Student: The target is a carrier domain-containing protein from Micromonospora: MADADSTLDQLVALLLRRQGNPVDSIGPDDQLLDLAVDSIDMAYLMSHFERQYDADFADEDFELSRYVTVGDLAKAIDARING

The starting antibody Fv, numbered sequentially along each chain, is: VH: EVQLVESGGGLVQPGGSLRLSCAASGFTFSDYDMNWVRQAPGKGLEWVGEIENKIFGYTTHYAESVKGRFTISRDDSKNSLYLQMNSLKTEDTAVYYCARDPREVTRGTVNYNDEDPWGQGTTVTVSS VL: DIVMTQTPLSLSVTPGQPASISCKSSQSLDDFFRGNSLNWVLQKPGQSPQRLIYEWSNRDSGVPDRFSGSGSGTDFTLKISRVEAEDVGVYYCMQDADDYTFGQGTKLEIK

Structure prediction before any mutation:
Amino acid sequence: MADADSTLDQLVALLLRRQGNPVDSIGPDDQLLDLAVDSIDMAYLMSHFERQYDADFADEDFELSRYVTVGDLAKAIDARING
Amino acid sequence: EVQLVESGGGLVQPGGSLRLSCAASGFTFSDYDMNWVRQAPGKGLEWVGEIENKIFGYTTHYAESVKGRFTISRDDSKNSLYLQMNSLKTEDTAVYYCARDPREVTRGTVNYNDEDPWGQGTTVTVSS
Amino acid sequence: DIVMTQTPLSLSVTPGQPASISCKSSQSLDDFFRGNSLNWVLQKPGQSPQRLIYEWSNRDSGVPDRFSGSGSGTDFTLKISRVEAEDVGVYYCMQDADDYTFGQGTKLEIK
């Protein structure tokens, strides 16, 4: 799964480019809530990966509460892209 | 010193093809998205397209006016950006600039640069 | 595509007087994840373009403080508090929130 590291890197870059991003760097252990990620952000992020990789995420995948860290979210995205 | 130098412009007939190059130096080329922007004689600036950096897998985006005819590519080992132009039209006559996105994207960070380098441009003339 | 509309398309300004250029987007730039990213670019006669302002109000390195940007949503303004002879050229607004789009340009002349 060479794409797992690529998915994390892309997710981090998107979060760092986000309007209102509060930090200079992001790693896999950072918590989504500490980064002020909200449900609108989550919808955008998941839709981005859905379109870029022609994936079909379930409605439950869009729920922010399912994920704690940036790494947790990246893993879930990667599983859907490659699964 | 950051530099961008475009080349490959020239005179070509409608329906023809041309390949432009942009040589980059003075920065870590693979960390940046790169853009082509053009300016027709006496007209304003028009974005042509973008190729994203290595982290985003070199994804490309194009203006509607050039989709299906133009292809952007890059070779990070040569610090070079390319624009392949096919099925050229007289409306494609312009000075073509390459431009660097100011955001440097590395693993775990994005840094914004206050410098905005543009090349000096290369002229493409599409005429019978 | 987001359309950027500039007004006026031409300005003639007495040296030392202020100038103001308006730029309107066809969609609110606040609606994009990447955020509001409105830039101002100057092309002086015979030169390549140069960015003056990024993220609607931040001056690039070396840009004089007589240049200021403001606005949000769909409405953005570039102001020059005291126009100087070196300010002549064509000013473009440009959004980079969703791909890139330039306004038509505003030609600034001294008179």
């Amino acid at each position: 799964m060479a794409d797992a590291d690529s998915t994390l890197d892309q997710l981090v870059a998107l979060l760092l480019r986000r309007q209102g991003n509060p930090v200079d760097s992001i790693g896999p252990d950072d918590q989504l809530l500490d980064l002020a990620v909200d449900s609108i952000d989550m919808a955008y992020l998941m839709s981005h990966f859905e379109r870029q990789y022609d994936a079909d995420f379930a409605d439950e995948d869009f729920e922010l509460s399912r994920y704690v860290t940036v790494g947790d979210l990246a893993k879930a995205i990667d599983a859907r892209i490659n699964g | 010193e950051v530099q961008l130098v475009e080349s490959g412009g020239g005179l070509v007939q409608p329906g023809g093809s041309l390949r432009l190059s942009c040589a980059a130096s003075g920065f870590t080329f693979s960390d940046y998205d790169m853009n082509w922007v053009r300016q027709a004689p006496g007209k304003g600036l028009e974005w042509v397209g973008e190729i994203e950096n290595k982290i985003f897998g070199y994804t490309t985006h194009y203006a509607e006016s050039v989709k299906g005819r133009f292809t952007i590519s890059r070779d990070d080992s040569k610090n070079s950006l390319y624009l392949q132009m096919n099925s050229l039209k007289t409306e494609d006559t312009a000075v073509y600039y390459c431009a660097r996105d100011p955001r440097e994207v590395t693993r775990g960070t994005v840094n914004y640069n206050d410098e905005d380098p543009w090349g000096q441009g290369t002229t493409v003339t599409v005429s019978s | 595509d987001i359309v950027m509309t500039q007004t006026p398309l031409s300005l003639s300004v007495t040296p030392g007087q202020p100038a103001s250029i308006s730029c309107k987007s066809s969609q609110s730039l606040d609606d994009f994840f990447r955020g509001n990213s409105l830039n101002w670019v100057l092309q002086k006669p015979g030169q390549s373009p140069q960015r003056l302002i990024y993220e609607w109000s931040n001056r690039d390195s070396g840009v004089p403080d007589r240049f200021s940007g403001s606005g949000s949503g769909t409405d953005f303004t570039l102001k020059i508090s005291r126009v100087e002879a070196e300010d002549v050229g064509v000013y473009y607004c440009m959004q980079d929130a969703d791909d890139y789009t330039f306004g038509q340009g505003t030609k600034l002349e001294i008179k």

Tutor: All structures and binding effects here are computed rather than measured, and may be mistaken.

Student: What does heavy-chain I55Y+F56H do?

Tutor: Predicted affinity falls. Originally, heavy-chain Ile55 rests against target Asp9 and Gln10, and Phe56 against target Ala13, Leu14 and Arg17. More polar rings may suit this helix poorly, but the variant cannot be placed reliably.

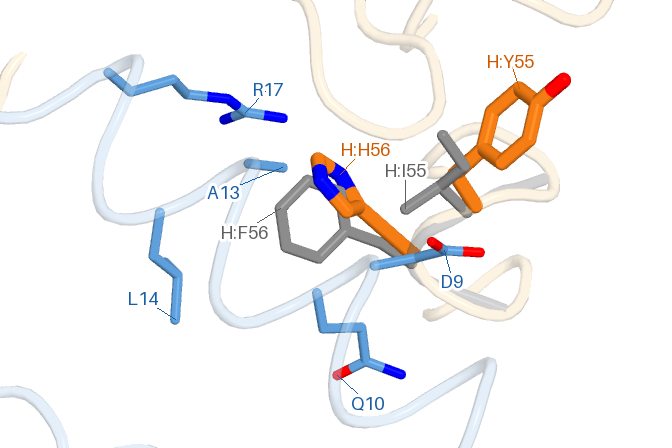
Heavy-chain I55Y+F56H overlaid on the earlier pose, with old side chains gray, new ones orange, and target Asp9, Gln10, Ala13, Leu14 and Arg17 blue. Throughout, dashed lines are the polar contacts of just the one model drawn; a bond that most other predictions lack is treated as absent in the text.

Student: And heavy-chain I55L+T109P?

Tutor: It lowers predicted affinity. Leucine reshapes the side chain beside target Asp9 and Gln10, while proline may constrain the loop where threonine meets target Ser25. The new contacts are uncertain.

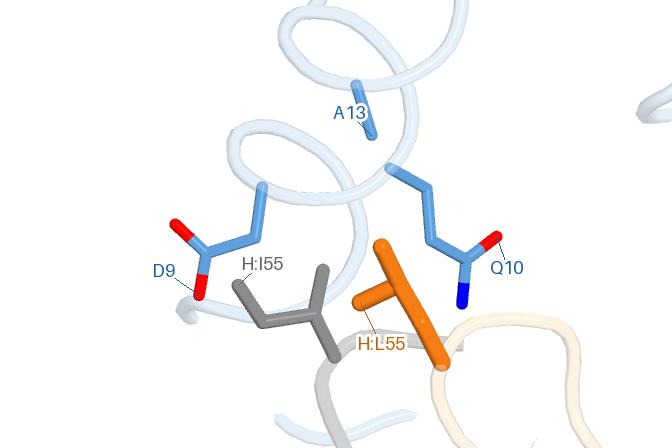
Heavy-chain I55L beside target Asp9, Gln10 and Ala13.

Student: What about heavy-chain I55L+D114G?

Tutor: Predicted affinity falls, with no dependable binding geometry. Heavy-chain Asp114 has no stable target contact, so suspicion falls on replacing Ile55, though glycine could also loosen its loop.

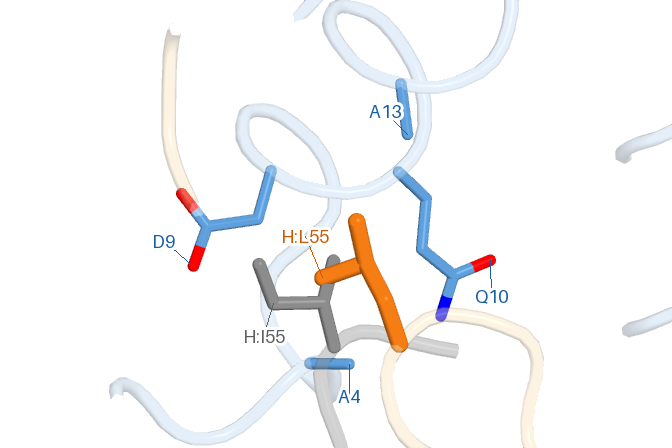
Heavy-chain I55L with target Ala4, Asp9, Gln10 and Ala13.

Student: Heavy-chain V110F + light-chain D30K?

Tutor: Down goes predicted affinity. Heavy-chain Val110 sits against target Leu16, and light-chain Asp30 grazes target Gln19. Phenylalanine may be too bulky, but the variant's placement is unresolved.

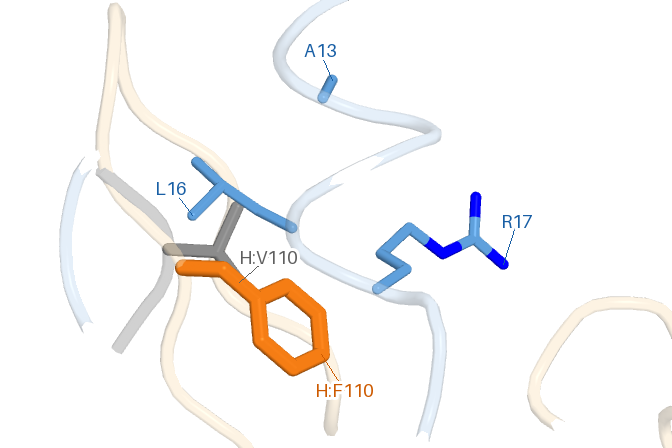
Heavy-chain V110F near target Ala13, Leu16 and Arg17.

Student: How does heavy-chain G108S+T109S fare?

Tutor: Predicted affinity falls, so the start remains the current lead. Heavy-chain Gly108 shares a backbone hydrogen bond with target Ile26, while Thr109 meets target Ser25. Serines might disturb that fit, though no trustworthy structure shows it.

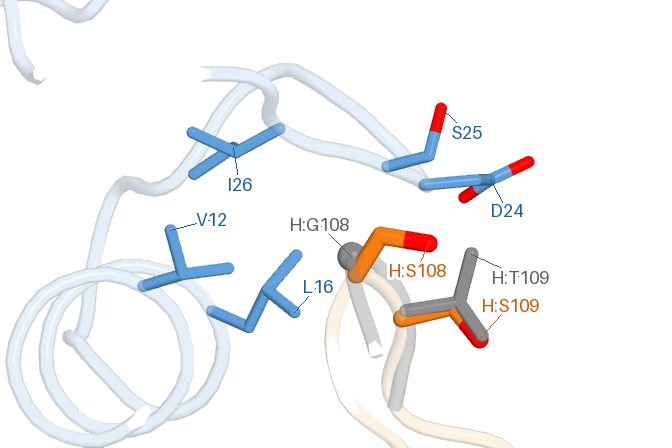
Heavy-chain G108S+T109S near target Asp24, Ser25 and Ile26.

Student: And light-chain D31G+R34L?

Tutor: Predicted affinity rises, making this the current lead. Light-chain Arg34 puts positive charge beside target Arg17. Leucine keeps that packing, presumably without the repulsion, and adds a backbone hydrogen bond to target Gln19. Light-chain position 31 makes no lasting contact either way, and heavy-chain Phe56 loses its packing against target Arg17.

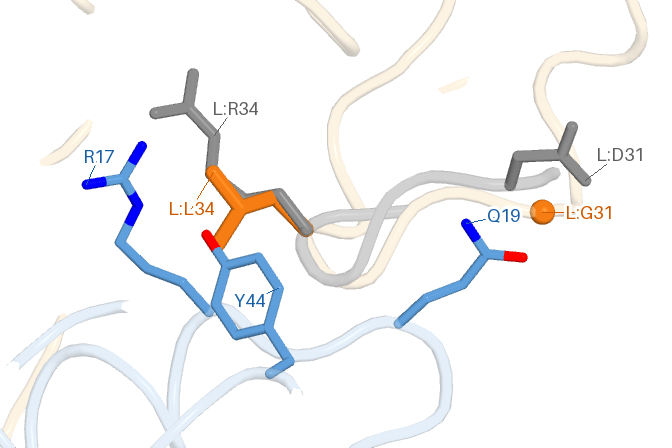
Light-chain D31G+R34L with target Arg17, Gln19 and Tyr44.

Student: What comes of light-chain F33V+G35S?

Tutor: A fall in predicted affinity. Light-chain Phe33 nestles among target Leu14, Arg18, Asp41, Tyr44 and Leu45, whereas the smaller valine keeps only the backbone bond to target Gln19. Serine loses glycine's backbone bond to target Arg17, and neighboring contacts slip too, so either mutation could contribute.

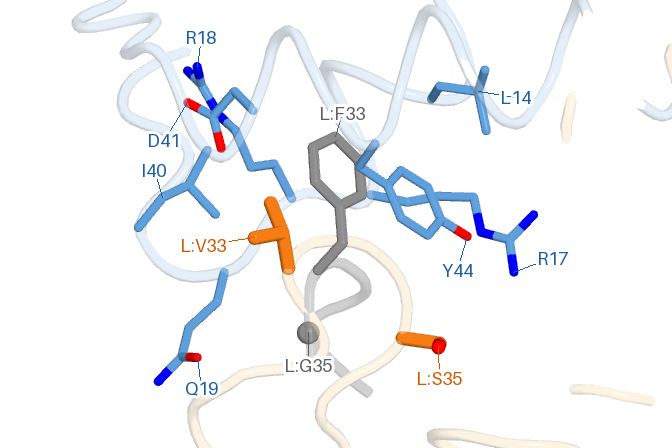
Light-chain F33V+G35S amid target Leu14, Arg17, Arg18, Gln19 and Tyr44.

Student: Heavy-chain V110Y + light-chain F33G?

Tutor: Predicted affinity falls steeply. Glycine removes that same ring, and tyrosine may crowd valine's spot against target Ala13, Leu16 and Arg17. Without a credible pose, both explanations remain inferences.

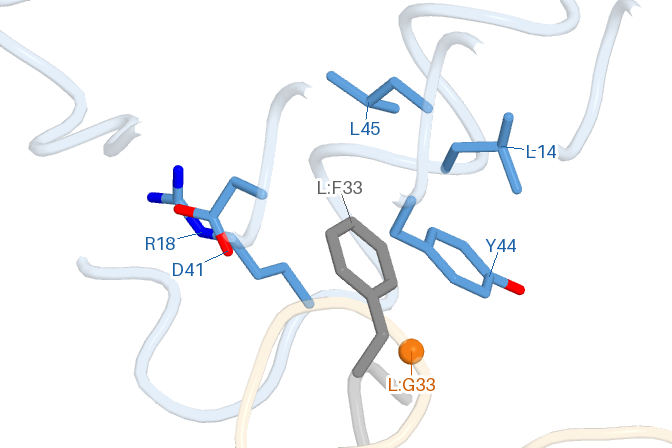
Light-chain F33G among target Leu14, Arg18, Asp41, Tyr44 and Leu45.

Student: What about heavy-chain G57L+R107S?

Tutor: Predicted affinity rises sharply, and this becomes the current lead. Heavy-chain Gly57 hardly reaches target Gln52; leucine lies against both Gln52 and Tyr53, plausibly filling unused space. Serine trades arginine's packing and salt bridge with target Asp9 for a hydrogen bond, and heavy-chain Phe56 gains contact with target His48. The two mutations' shares cannot be separated.

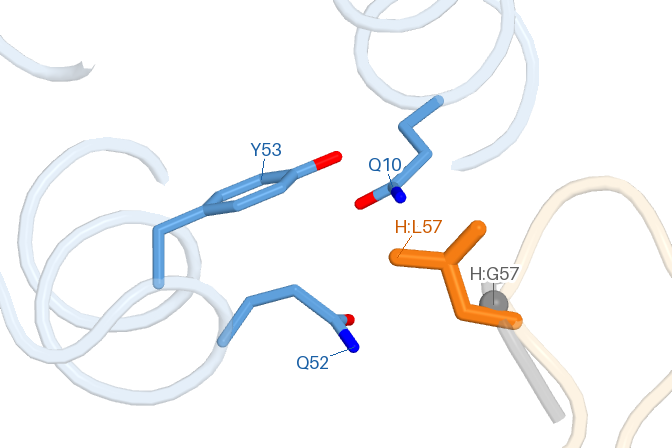
Heavy-chain G57L beside target Gln10, Gln52 and Tyr53.

Student: And heavy-chain I55Y+R103Q?

Tutor: There is a large fall in predicted affinity. Tyrosine loses isoleucine's packing against target Gln10, though the backbone bond survives. Glutamine replaces a like-charge encounter with target Arg17 by a hydrogen bond, and other contacts appear. Those changes look favorable, making tyrosine the likelier cause.

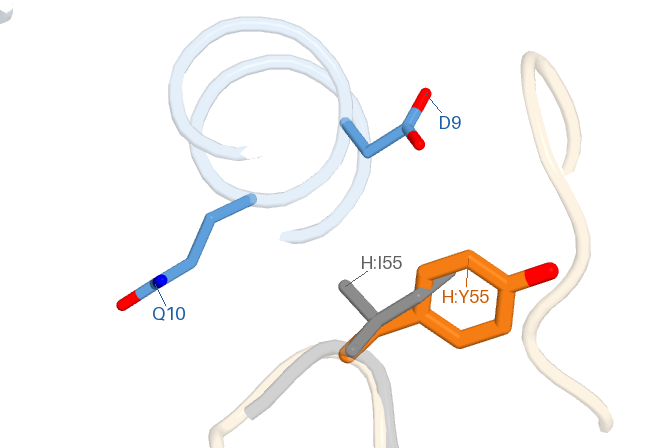
Heavy-chain I55Y beside target Asp9 and Gln10.

Student: Heavy-chain R103S + light-chain L34F?

Tutor: Predicted affinity holds about level, and the current lead stays. Serine removes a positive charge near target Arg17. Phenylalanine keeps leucine's contact there, reaches target Leu14 and Tyr44, and makes a backbone bond to Gln19. The contacts don't explain why nothing improves.

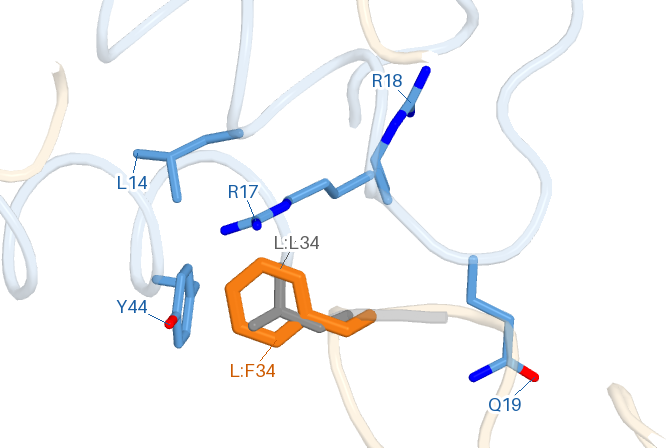
Light-chain L34F with target Leu14, Arg17, Gln19 and Tyr44.

Student: How about heavy-chain S107R+T109H?

Tutor: Predicted affinity falls. The restored arginine touches target Asp9 with neither serine's hydrogen bond nor its own earlier salt bridge. Histidine presses closer than threonine to target Ser25. The lost polar bond may matter, but histidine could also be responsible.

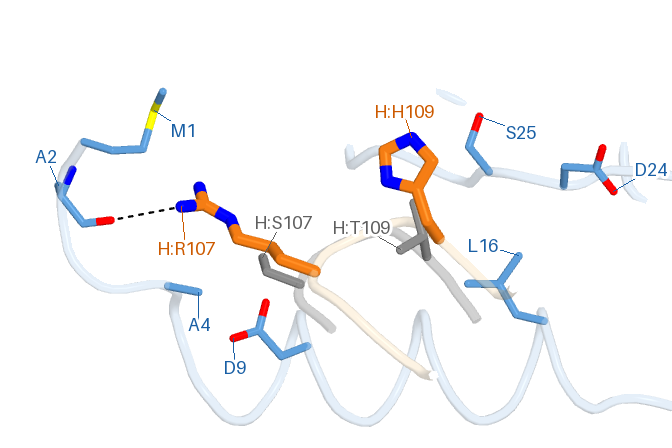
Heavy-chain S107R+T109H near target Asp9, Leu16, Asp24 and Ser25.

Student: Heavy-chain V105M + light-chain L34H?

Tutor: This design's predicted affinity falls. Histidine gives up leucine's packing against target Arg17 for hydrogen bonds to Gln19 and Tyr44, possibly a poor exchange. Heavy-chain position 105 merely brushes the target, at Ala13 before and Arg17 after.

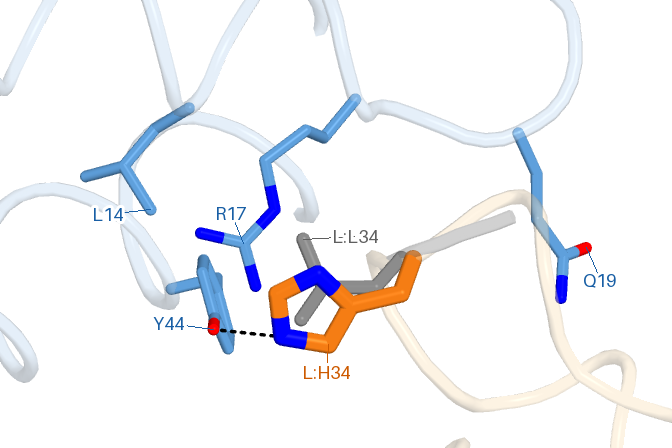
Light-chain L34H near target Leu14, Arg17, Gln19 and Tyr44.

Student: And heavy-chain V110L + light-chain W56S?

Tutor: The pair lowers predicted affinity. Leucine gains a backbone bond to target Asp24 but loses valine's contact with target Ala13. Light-chain position 56 has no persistent contact in either design, yet light-chain Phe32 and Gly35 lose their backbone bonds to the target, so the tryptophan may support their loop.

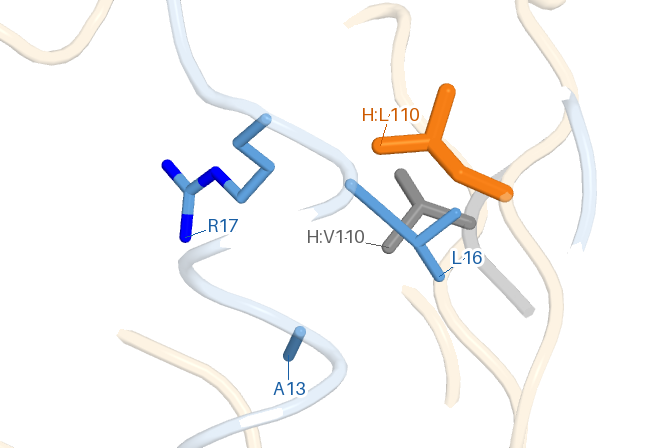
Heavy-chain V110L beside target Ala13, Leu16 and Arg17.

Student: What about heavy-chain R103E + light-chain G31D?

Tutor: Predicted affinity rises, giving a new current lead. Glutamate turns the like-charge pairing with target Arg17 into a salt bridge, and heavy-chain Asp33 regains its own bridge there. That probably explains the gain, although the restored light-chain Asp31, still without stable contact, could help indirectly.

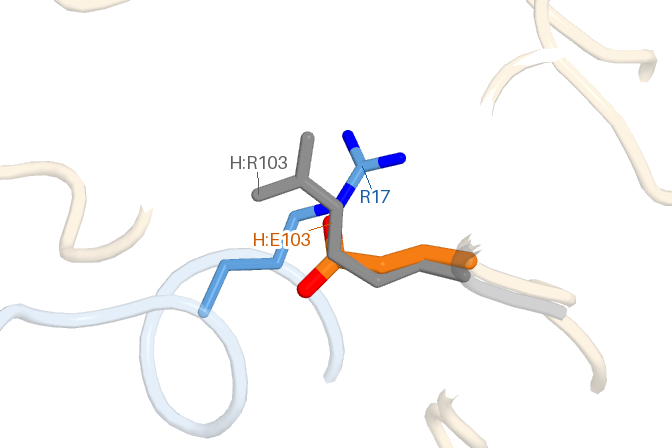
Heavy-chain R103E beside target Arg17.

Student: Which design ranks best overall?

Tutor: That one, with predicted affinity far above the start. It carries heavy-chain G57L+R103E+R107S and light-chain R34L: VH: EVQLVESGGGLVQPGGSLRLSCAASGFTFSDYDMNWVRQAPGKGLEWVGEIENKIFLYTTHYAESVKGRFTISRDDSKNSLYLQMNSLKTEDTAVYYCARDPEEVTSGTVNYNDEDPWGQGTTVTVSS VL: DIVMTQTPLSLSVTPGQPASISCKSSQSLDDFFLGNSLNWVLQKPGQSPQRLIYEWSNRDSGVPDRFSGSGSGTDFTLKISRVEAEDVGVYYCMQDADDYTFGQGTKLEIK

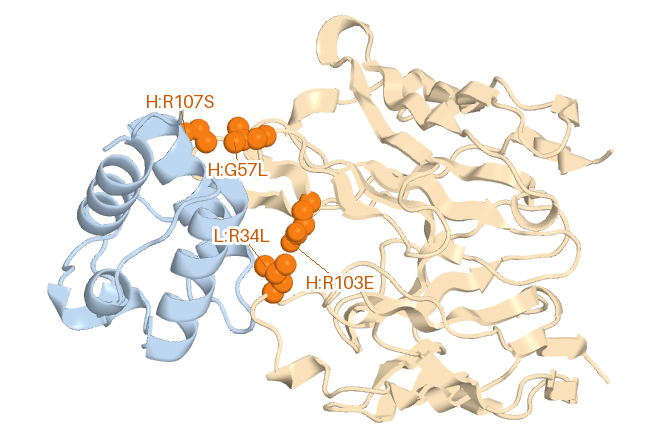
The final complex, with the target pale blue, the binder pale orange and side chains differing from the start as orange spheres.

Student: So what does this target want from a binder?

Tutor: The mutations come in pairs, so individual preferences are inferred. Around target Arg17, the predictions favor acidic heavy-chain Asp33 and Glu103, plus a hydrophobic residue at light-chain 34. They favor light-chain Phe33's aromatic ring against target Leu14 and Tyr44, and nonpolar heavy-chain Ile55, Phe56, Leu57 and Val110 along the target's helices. Small, polar heavy-chain Ser107 appears to suit target Asp9, as glycine does the backbone contacts at heavy-chain 108 and light-chain 35.

They disfavor positive charge near target Arg17, shrinking light-chain Phe33, reshaping heavy-chain Ile55 and enlarging heavy-chain Val110.